# Shaping a nanobody surface for an ASCH domain-containing protein

The target is the ASCH domain-containing protein from Gemmobacter sp.

Target sequence: MMVAYSFKQRFAAQIADGSKAQTVRAPRRRHARPGEMIQLYAGMRSSNCVRIAPDALCTSVEPITIVFNSEGMIVGIWIDGAMVEDMDRFALADGFESLAAMSEFWATSHGLSREFRGVLVRWVPVIRVQQ

Starting nanobody sequence: DVQLVESGGGLVQPGGSLRLSCAASGRTYRPVMSGWFRQAPGKAREFVVAIAGSRVYHDAVSLEGRFTISRDNAKNTVYLQINSLRPEDTAVYYCASIFESYDSDDDEYKYHVYWGQGTLVTVSS

This is the structural model for those sequences.
Amino acid sequence: MMVAYSFKQRFAAQIADGSKAQTVRAPRRRHARPGEMIQLYAGMRSSNCVRIAPDALCTSVEPITIVFNSEGMIVGIWIDGAMVEDMDRFALADGFESLAAMSEFWATSHGLSREFRGVLVRWVPVIRVQQ
Amino acid sequence: DVQLVESGGGLVQPGGSLRLSCAASGRTYRPVMSGWFRQAPGKAREFVVAIAGSRVYHDAVSLEGRFTISRDNAKNTVYLQINSLRPEDTAVYYCASIFESYDSDDDEYKYHVYWGQGTLVTVSS
Repeated sequence: MMVAYSFKQRFAAQIADGSKAQTVRAPRRRHARPGEMIQLYAGMRSSNCVRIAPDALCTSVEPITIVFNSEGMIVGIWIDGAMVEDMDRFALADGFESLAAMSEFWATSHGLSREFRGVLVRWVPVIRVQQ
Repeated sequence: DVQLVESGGGLVQPGGSLRLSCAASGRTYRPVMSGWFRQAPGKAREFVVAIAGSRVYHDAVSLEGRFTISRDNAKNTVYLQINSLRPEDTAVYYCASIFESYDSDDDEYKYHVYWGQGTLVTVSS
């Protein structure tokens, strides 16, 4: 059974080249499970919906908590209850140039809140060389 | 069709090492992704490590450094080197590979995951 994830266009190149192989999502009816193939789209639910990479293999789906200070900066990330020690590395893996850029994106997308709870979905991409 | 066959499992002492192999047979395509999962008794299957293109992907930092994936394209074989074995590494280890096939009806490439039957690693304390 295959679950699909949609991404903003800004992430399409990183997903296609494999440098972004994870996403943080709100809880939903069904997320992928480890060992299931997933579909990766940009603009799903629009006339510009495109597949941005080949189907990939989901490797983990774990609870994640992200905590923000009053200015909207990320000050803590927990994955399955374990604190992320290198949040800058996490931000880069999630497709951002820095933790500050990730914080800005989150504030813009979700407004200023103190806490986000959801899931971290990770995969191994298929990387195809263009002809 | 493609078959994946794991080998190299066995009984080892803590601190030991093993190299697992995953040989692909059938069609002669090189896989576009190869990886290893494991499943301990009574637990969910978990990701260990994979290689796709020039990148290596690890599930967790604690597994980094003890688990090394490599491949021998001439033998269509993928390896998992496991060092500094611990009792909690006891599990059935499964290889997975994704192969590309062209679908002429849809004029596009399709991707299919294949799994081996697993090889048991037991680390006795």

The complexes described here, and every judgement of how well a mutant binds, were computed from predicted structures; nothing was measured in the laboratory. Residues are numbered sequentially along each chain, not by an antibody scheme.

## V32E and V113L

The first mutant carried V32E in CDR1 and V113L in CDR3. It was predicted to improve binding over the starting sequence, so both mutations were kept and it became the parent sequence. In the binder, V32 had rested against the target's V126, and E32 still did. V113 had touched only the target's M37, whereas L113 reached both M37 and L57. Binder R55 also gained a hydrogen bond to the backbone of the target's D17. The longer leucine probably filled more of the greasy surface around M37 and L57, but the pair was tested together, so its share of the gain is unknown.

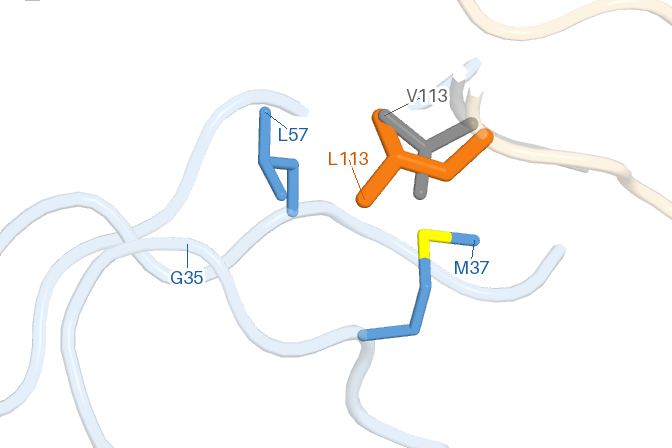
Close-up of V113L near target residues G35, M37 and L57, with the old side chain in gray, the new one in orange and the target's residues in blue. Throughout, dashed lines are the polar contacts of just the one model drawn; the description keeps to bonds found in a majority of the models.

## A52M and G53M

This mutant placed two methionines side by side in CDR2. It was expected to be a much weaker binder, and the parent sequence stayed unchanged. A52 had made only marginal contact with the target's V124, P125 and I127; M52 settled against V126 and I127. M53, however, found no lasting partner. Nearby, binder M33 lost V124, and R55 lost both its hydrogen bond to D17 and its contact with G18. A plausible reading is that the added bulk disturbed neighboring contacts that were worth more than the new ones.

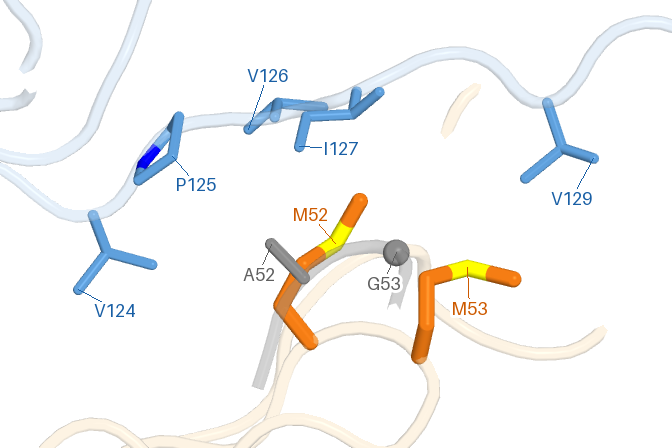
Close-up of A52M and G53M near target residues V124, P125, V126, I127 and V129.

## R55N and Y57L

Both mutations lay in CDR2, and together they were predicted to impair binding severely, so neither was kept. In the parent sequence, R55 hydrogen-bonded to the backbone of the target's D17 and touched G18 and S19; N55 touched nothing consistently. Y57 had hydrogen-bonded to the backbone of G18 while lying against A21, V124 and P125. L57 held on to V124 alone. Leucine has neither the aromatic ring nor the hydroxyl of tyrosine, which may account for part of the loss, although the shorter N55 could also have contributed.

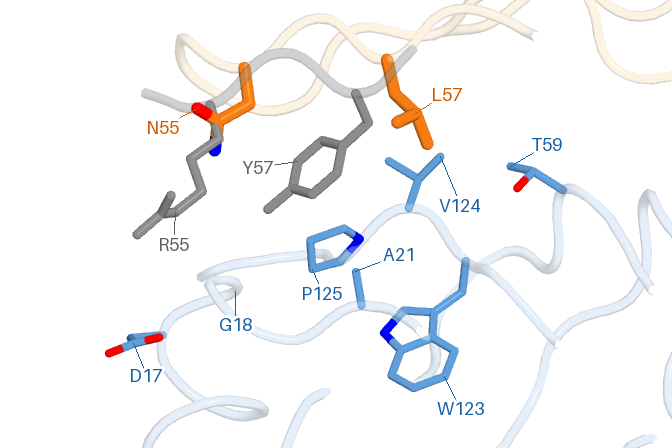
Close-up of Y57L and R55N near target residues D17, G18, A21, T59, W123, V124 and P125.

## I98V and L113W

Here two CDR3 residues changed: I98 was trimmed to valine and L113 enlarged to tryptophan. The mutant came out far behind the parent sequence in the prediction and was set aside. Before the change, I98 sat against the target's M37 and V126, while L113 covered M37 and L57. The model did not place either replacement reliably, so the contacts cannot say which mutation did the damage, or how.

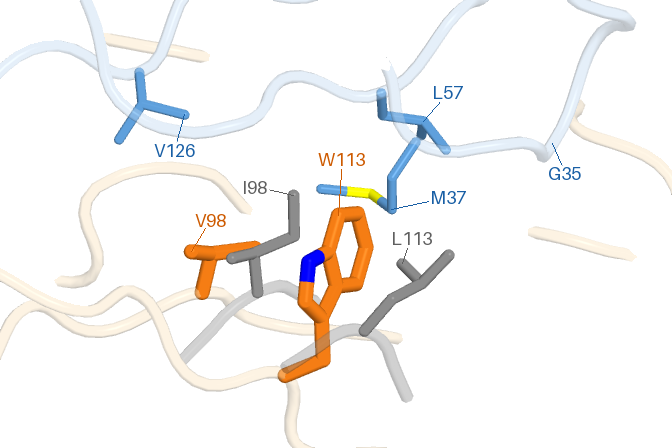
Close-up of L113W and I98V near target residues G35, M37, L57 and V126.

## A52H and L113Q

With histidine at position 52 in CDR2 and glutamine at position 113 in CDR3, the complex was predicted to be strongly destabilized. The parent sequence remained in place. A52 had grazed the target's V124, P125 and I127, and L113 had covered M37 and L57. Neither new side chain had a dependable position in the model. Glutamine's polar amide is a poor chemical match for M37 and L57, which may have contributed, but the pair does not separate its effect from that of A52H.

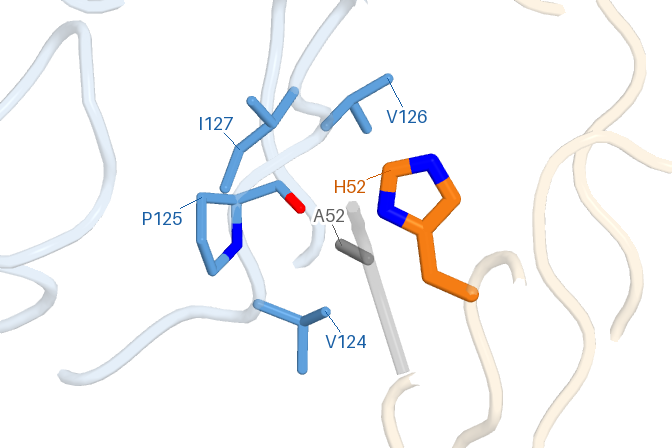
Close-up of A52H near target residues V124, P125, V126 and I127.

## E32Y and L113F

This mutant introduced an aromatic residue in CDR1 and another in CDR3. It was expected to be a much weaker binder than the parent sequence, which was retained. E32 had lain against the target's V126, and L113 against M37 and L57. Phenylalanine is as hydrophobic as the site would seem to want, yet neither it nor Y32 was positioned with confidence. The contacts therefore leave the loss unexplained.

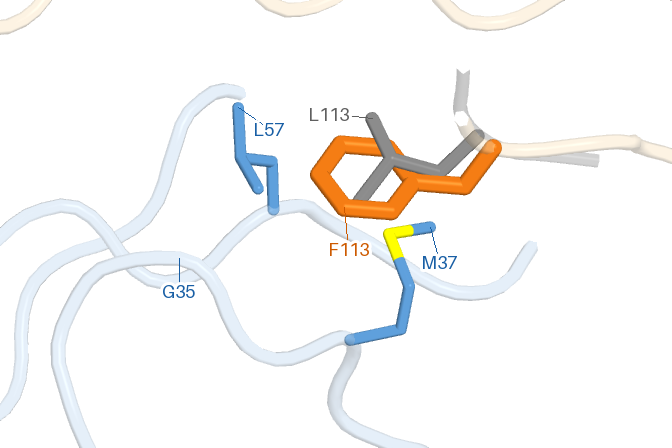
Close-up of L113F near target residues G35, M37 and L57.

## R30V and L113Y

R30V in CDR1 and L113Y in CDR3 were predicted to impair binding severely, and both were dropped. R30 had no lasting contact with the target, and neither did V30. At position 113, tyrosine kept M37 but gave up L57. Binder E32 picked up I127 and R128, and E100 also touched R128, while R55 lost its hydrogen bond to D17. The bulkier, more polar tyrosine may have fitted the M37 and L57 surface less well than leucine; the extra contacts elsewhere did not rescue the prediction.

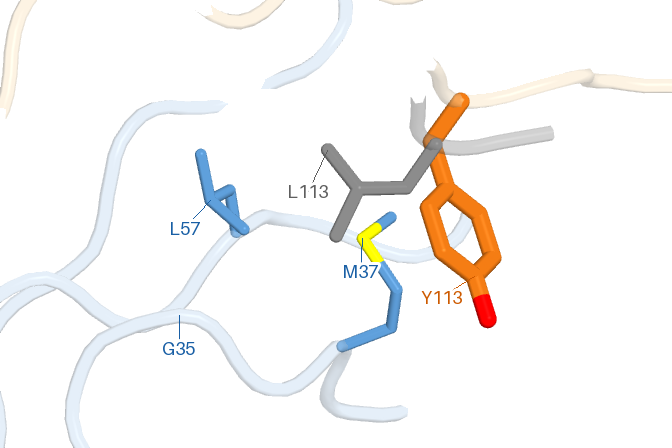
Close-up of L113Y near target residues G35, M37 and L57.

## E32W and M33A

These neighboring CDR1 mutations enlarged one side chain and cut back the next. The mutant came out far behind in the prediction, leaving the parent sequence as it was. W32 touched the target's V126, as E32 had, and added R128. M33 had bridged L57 and V124, but A33 reached neither. Binder A50 also lost V124, and R55 lost D17 and G18. Alanine was probably too small to replace methionine's hydrophobic contact, though a cost from W32 cannot be excluded.

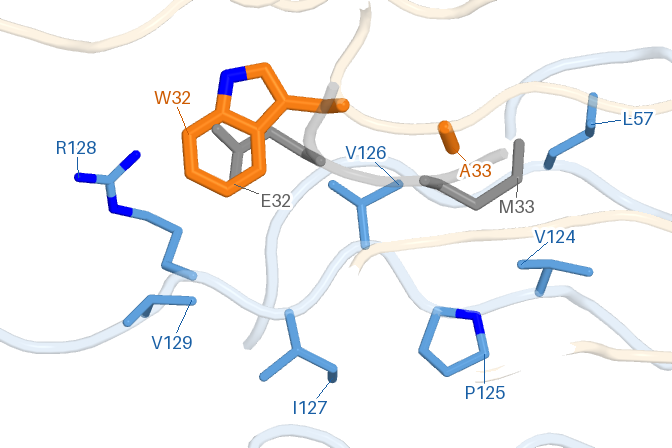
Close-up of E32W and M33A near target residues L57, V124, P125, V126, I127, R128 and V129.

## A52R and Y111E

Arginine at CDR2 position 52 and glutamate at CDR3 position 111 together were predicted to destabilize the complex strongly. Neither was carried forward. Y111 had been a busy residue, resting against the target's P54 and V126 and hydrogen-bonding to R128, whereas A52 had made only slight contact. Because neither replacement was placed reliably, the model offers no firm explanation.

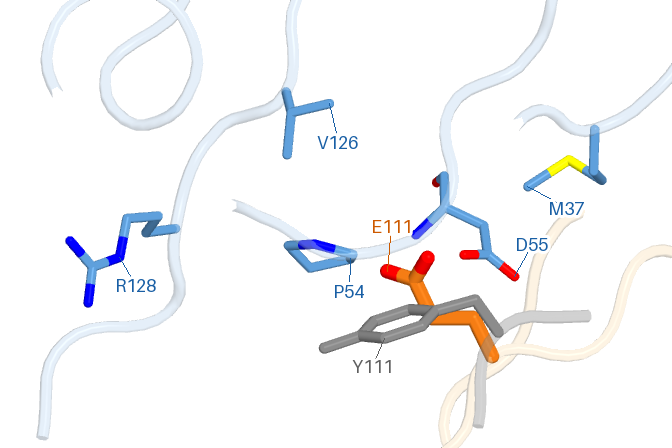
Close-up of Y111E near target residues M37, P54, D55, V126 and R128.

## M33V and R55I

This mutant combined M33V in CDR1 with R55I in CDR2. It was expected to be a stronger binder, and with both mutations kept it became the new parent sequence. V33 exchanged M33's contact with the target's L57 for one with V126, while keeping V124. I55 touched nothing consistently, so R55's contacts with D17, G18 and S19 disappeared. Y57 also lost its hydrogen bond to G18 and its contact with A21, while framework residue F37 gained P34. Valine's compact hydrophobic shape may suit V124 and V126. The improvement despite the losses around position 55 suggests that those contacts were dispensable.

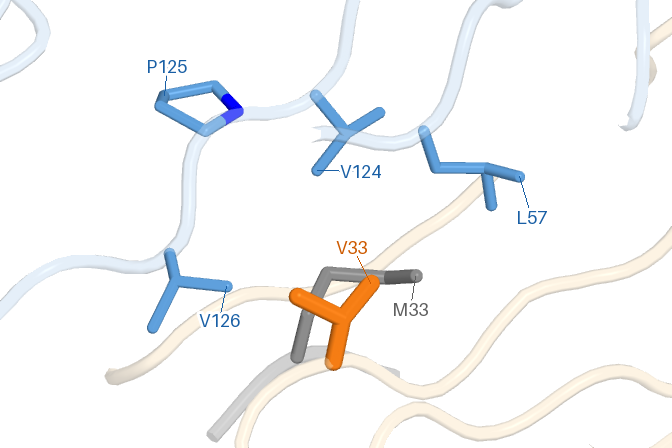
Close-up of M33V near target residues L57, V124, P125 and V126.

## E32L and E100T

Two glutamates were replaced, one in CDR1 by leucine and one in CDR3 by threonine. The mutant came out ahead in the prediction, and both mutations entered the parent sequence. E32 had touched the target's V126, and E100 had made only slight contact with R128; L32 and T100 both settled against V129. Y109 joined them there, Y111 hydrogen-bonded to the V129 backbone, and framework R45 did the same with the backbone of P34. In exchange, V33 lost V126, and F47 and A50 lost V124. Uncharged side chains probably suit V129 better than glutamates, but the two contributions were not separated.

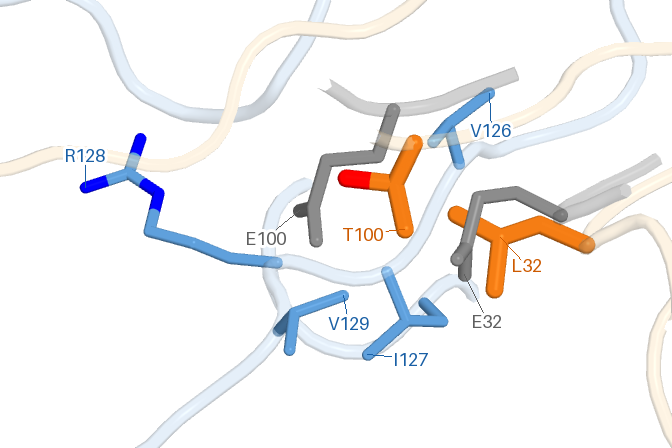
Close-up of E32L and E100T near target residues V126, I127, R128 and V129.

## A52R and Y57W

Both CDR2 positions received larger side chains, and the mutant was predicted to bind far more weakly. The parent sequence was left alone. R52 hydrogen-bonded to the backbone of the target's P125 and rested against I127, where A52 had made only slight contacts. W57 kept Y57's contacts with V124 and P125. On contacts alone this looks like a gain, so they do not explain the predicted loss.

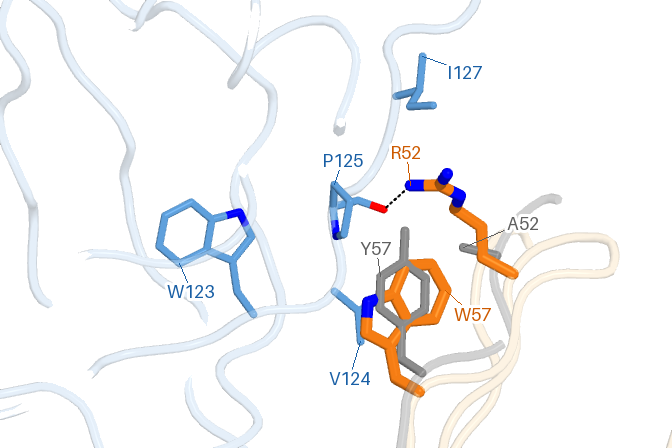
Close-up of Y57W and A52R near target residues W123, V124, P125 and I127.

## A50F and Y57N

In this CDR2 pair, one residue grew and the other shrank. Binding was predicted to be severely impaired, and neither mutation was kept. A50 had only skimmed the target's V124; F50 lay against V124 and P125. Those were the residues Y57 had covered, and N57 touched neither. Farther away, L32 moved from V129 to I127, and both I98 and Y111 lost V126. The small, polar asparagine was probably a poor stand-in for tyrosine, and F50 did not make up for it.

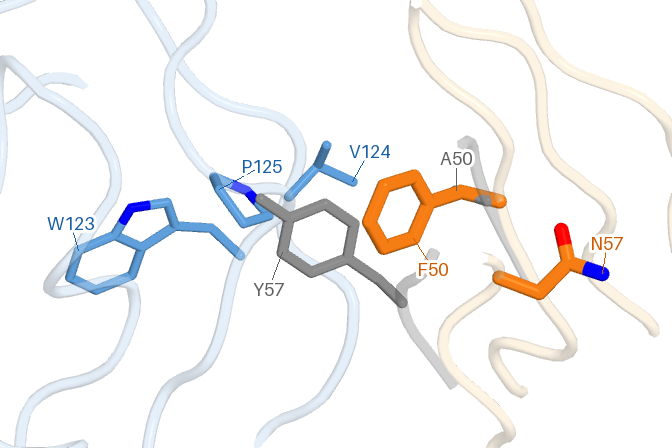
Close-up of A50F and Y57N near target residues W123, V124 and P125.

## Y57F and Y111E

Y57F in CDR2 removed only a hydroxyl, while Y111E in CDR3 exchanged an aromatic ring for a negative charge. The mutant came out far behind in the prediction and was not adopted. F57 kept V124 and P125. E111 formed a salt bridge with the target's R128, but sat near the like-charged D55 and retained only P54 from Y111's former contacts. L32, T100 and Y109 all lost V129. Repulsion from D55 and the missing aromatic surface probably outweighed the salt bridge, although Y57F may also have had a cost.

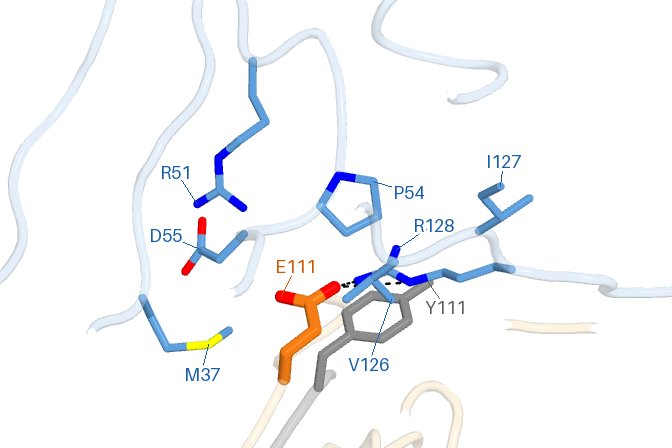
Close-up of Y111E near target residues M37, R51, P54, D55, V126, I127 and R128.

## Y109F and Y111S

These CDR3 mutations took a hydroxyl from one tyrosine and the whole ring from another. The complex was predicted to be strongly destabilized, so the parent sequence stood. Y109 had rested against the target's V129; Y111 had touched P54, V126 and V129 and hydrogen-bonded to the V129 backbone. Neither F109 nor S111 was placed reliably. Serine is too small to cover what tyrosine covered, which may matter here, but the model cannot confirm it.

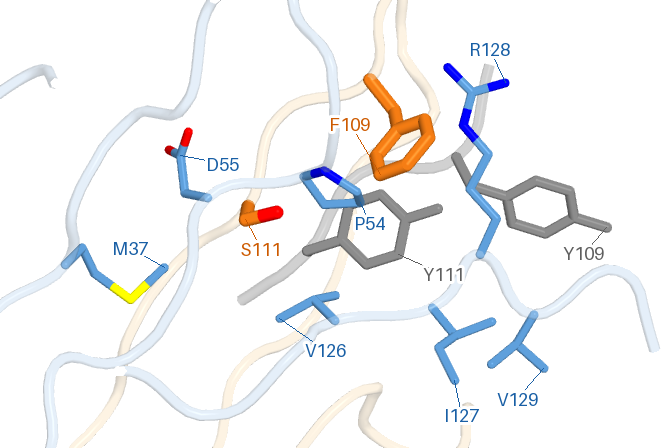
Close-up of Y111S and Y109F near target residues M37, P54, D55, V126, I127, R128 and V129.

## The best design overall

The best design was the parent sequence that emerged from E32L and E100T. Relative to the start, it carries V32L, M33V, R55I, E100T and V113L, and it is expected to be a much stronger binder.

Final nanobody sequence: DVQLVESGGGLVQPGGSLRLSCAASGRTYRPLVSGWFRQAPGKAREFVVAIAGSIVYHDAVSLEGRFTISRDNAKNTVYLQINSLRPEDTAVYYCASIFTSYDSDDDEYKYHLYWGQGTLVTVSS

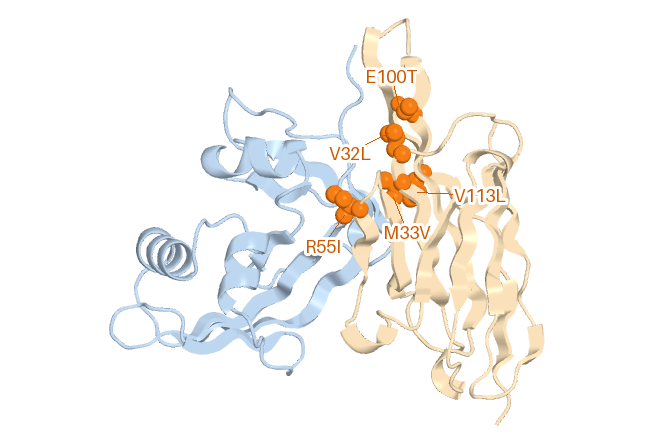
The whole final complex, with the target in pale blue, the binder in pale orange and the side chains that differ from the start as orange spheres.

## What this target wants from a binder

The predictions favor a mostly hydrophobic binder surface, supported by a few hydrogen bonds. In CDR3, I98 and L113 meet the target's M37, with I98 also reaching V126 and L113 reaching L57. Leucine is the favored choice at 113: tryptophan, glutamine, phenylalanine and tyrosine all appeared in losing pairs, though never alone.

Y111 deserves particular care. Its ring meets P54, V126 and V129, and its side chain hydrogen-bonds to the V129 backbone. Glutamate failed there twice in the predictions and serine once, each time with a partner mutation. Near V129, the favored group is L32, T100 and Y109.

In CDR1, a compact hydrophobic residue at 33 suits V124; valine was favored over methionine, while alanine lost the contact. In CDR2, tyrosine at 57 is the safest choice against V124 and P125. Leucine and asparagine lost contact there, and even tryptophan and phenylalanine, which kept it, belonged to losing pairs. Position 55 appears not to need a target contact.

The framework contributes too: F37, F47 and W115 lie against the strand residues around G35, L57 and T59, and R45 hydrogen-bonds to the P34 backbone.

What the predictions advise against is bulk at position 52, where methionine, histidine and arginine all appeared in losing pairs, and a negative charge at 111, close to the target's D55. They also caution against counting contacts alone, since a mutant can gain them and still be predicted to bind less well.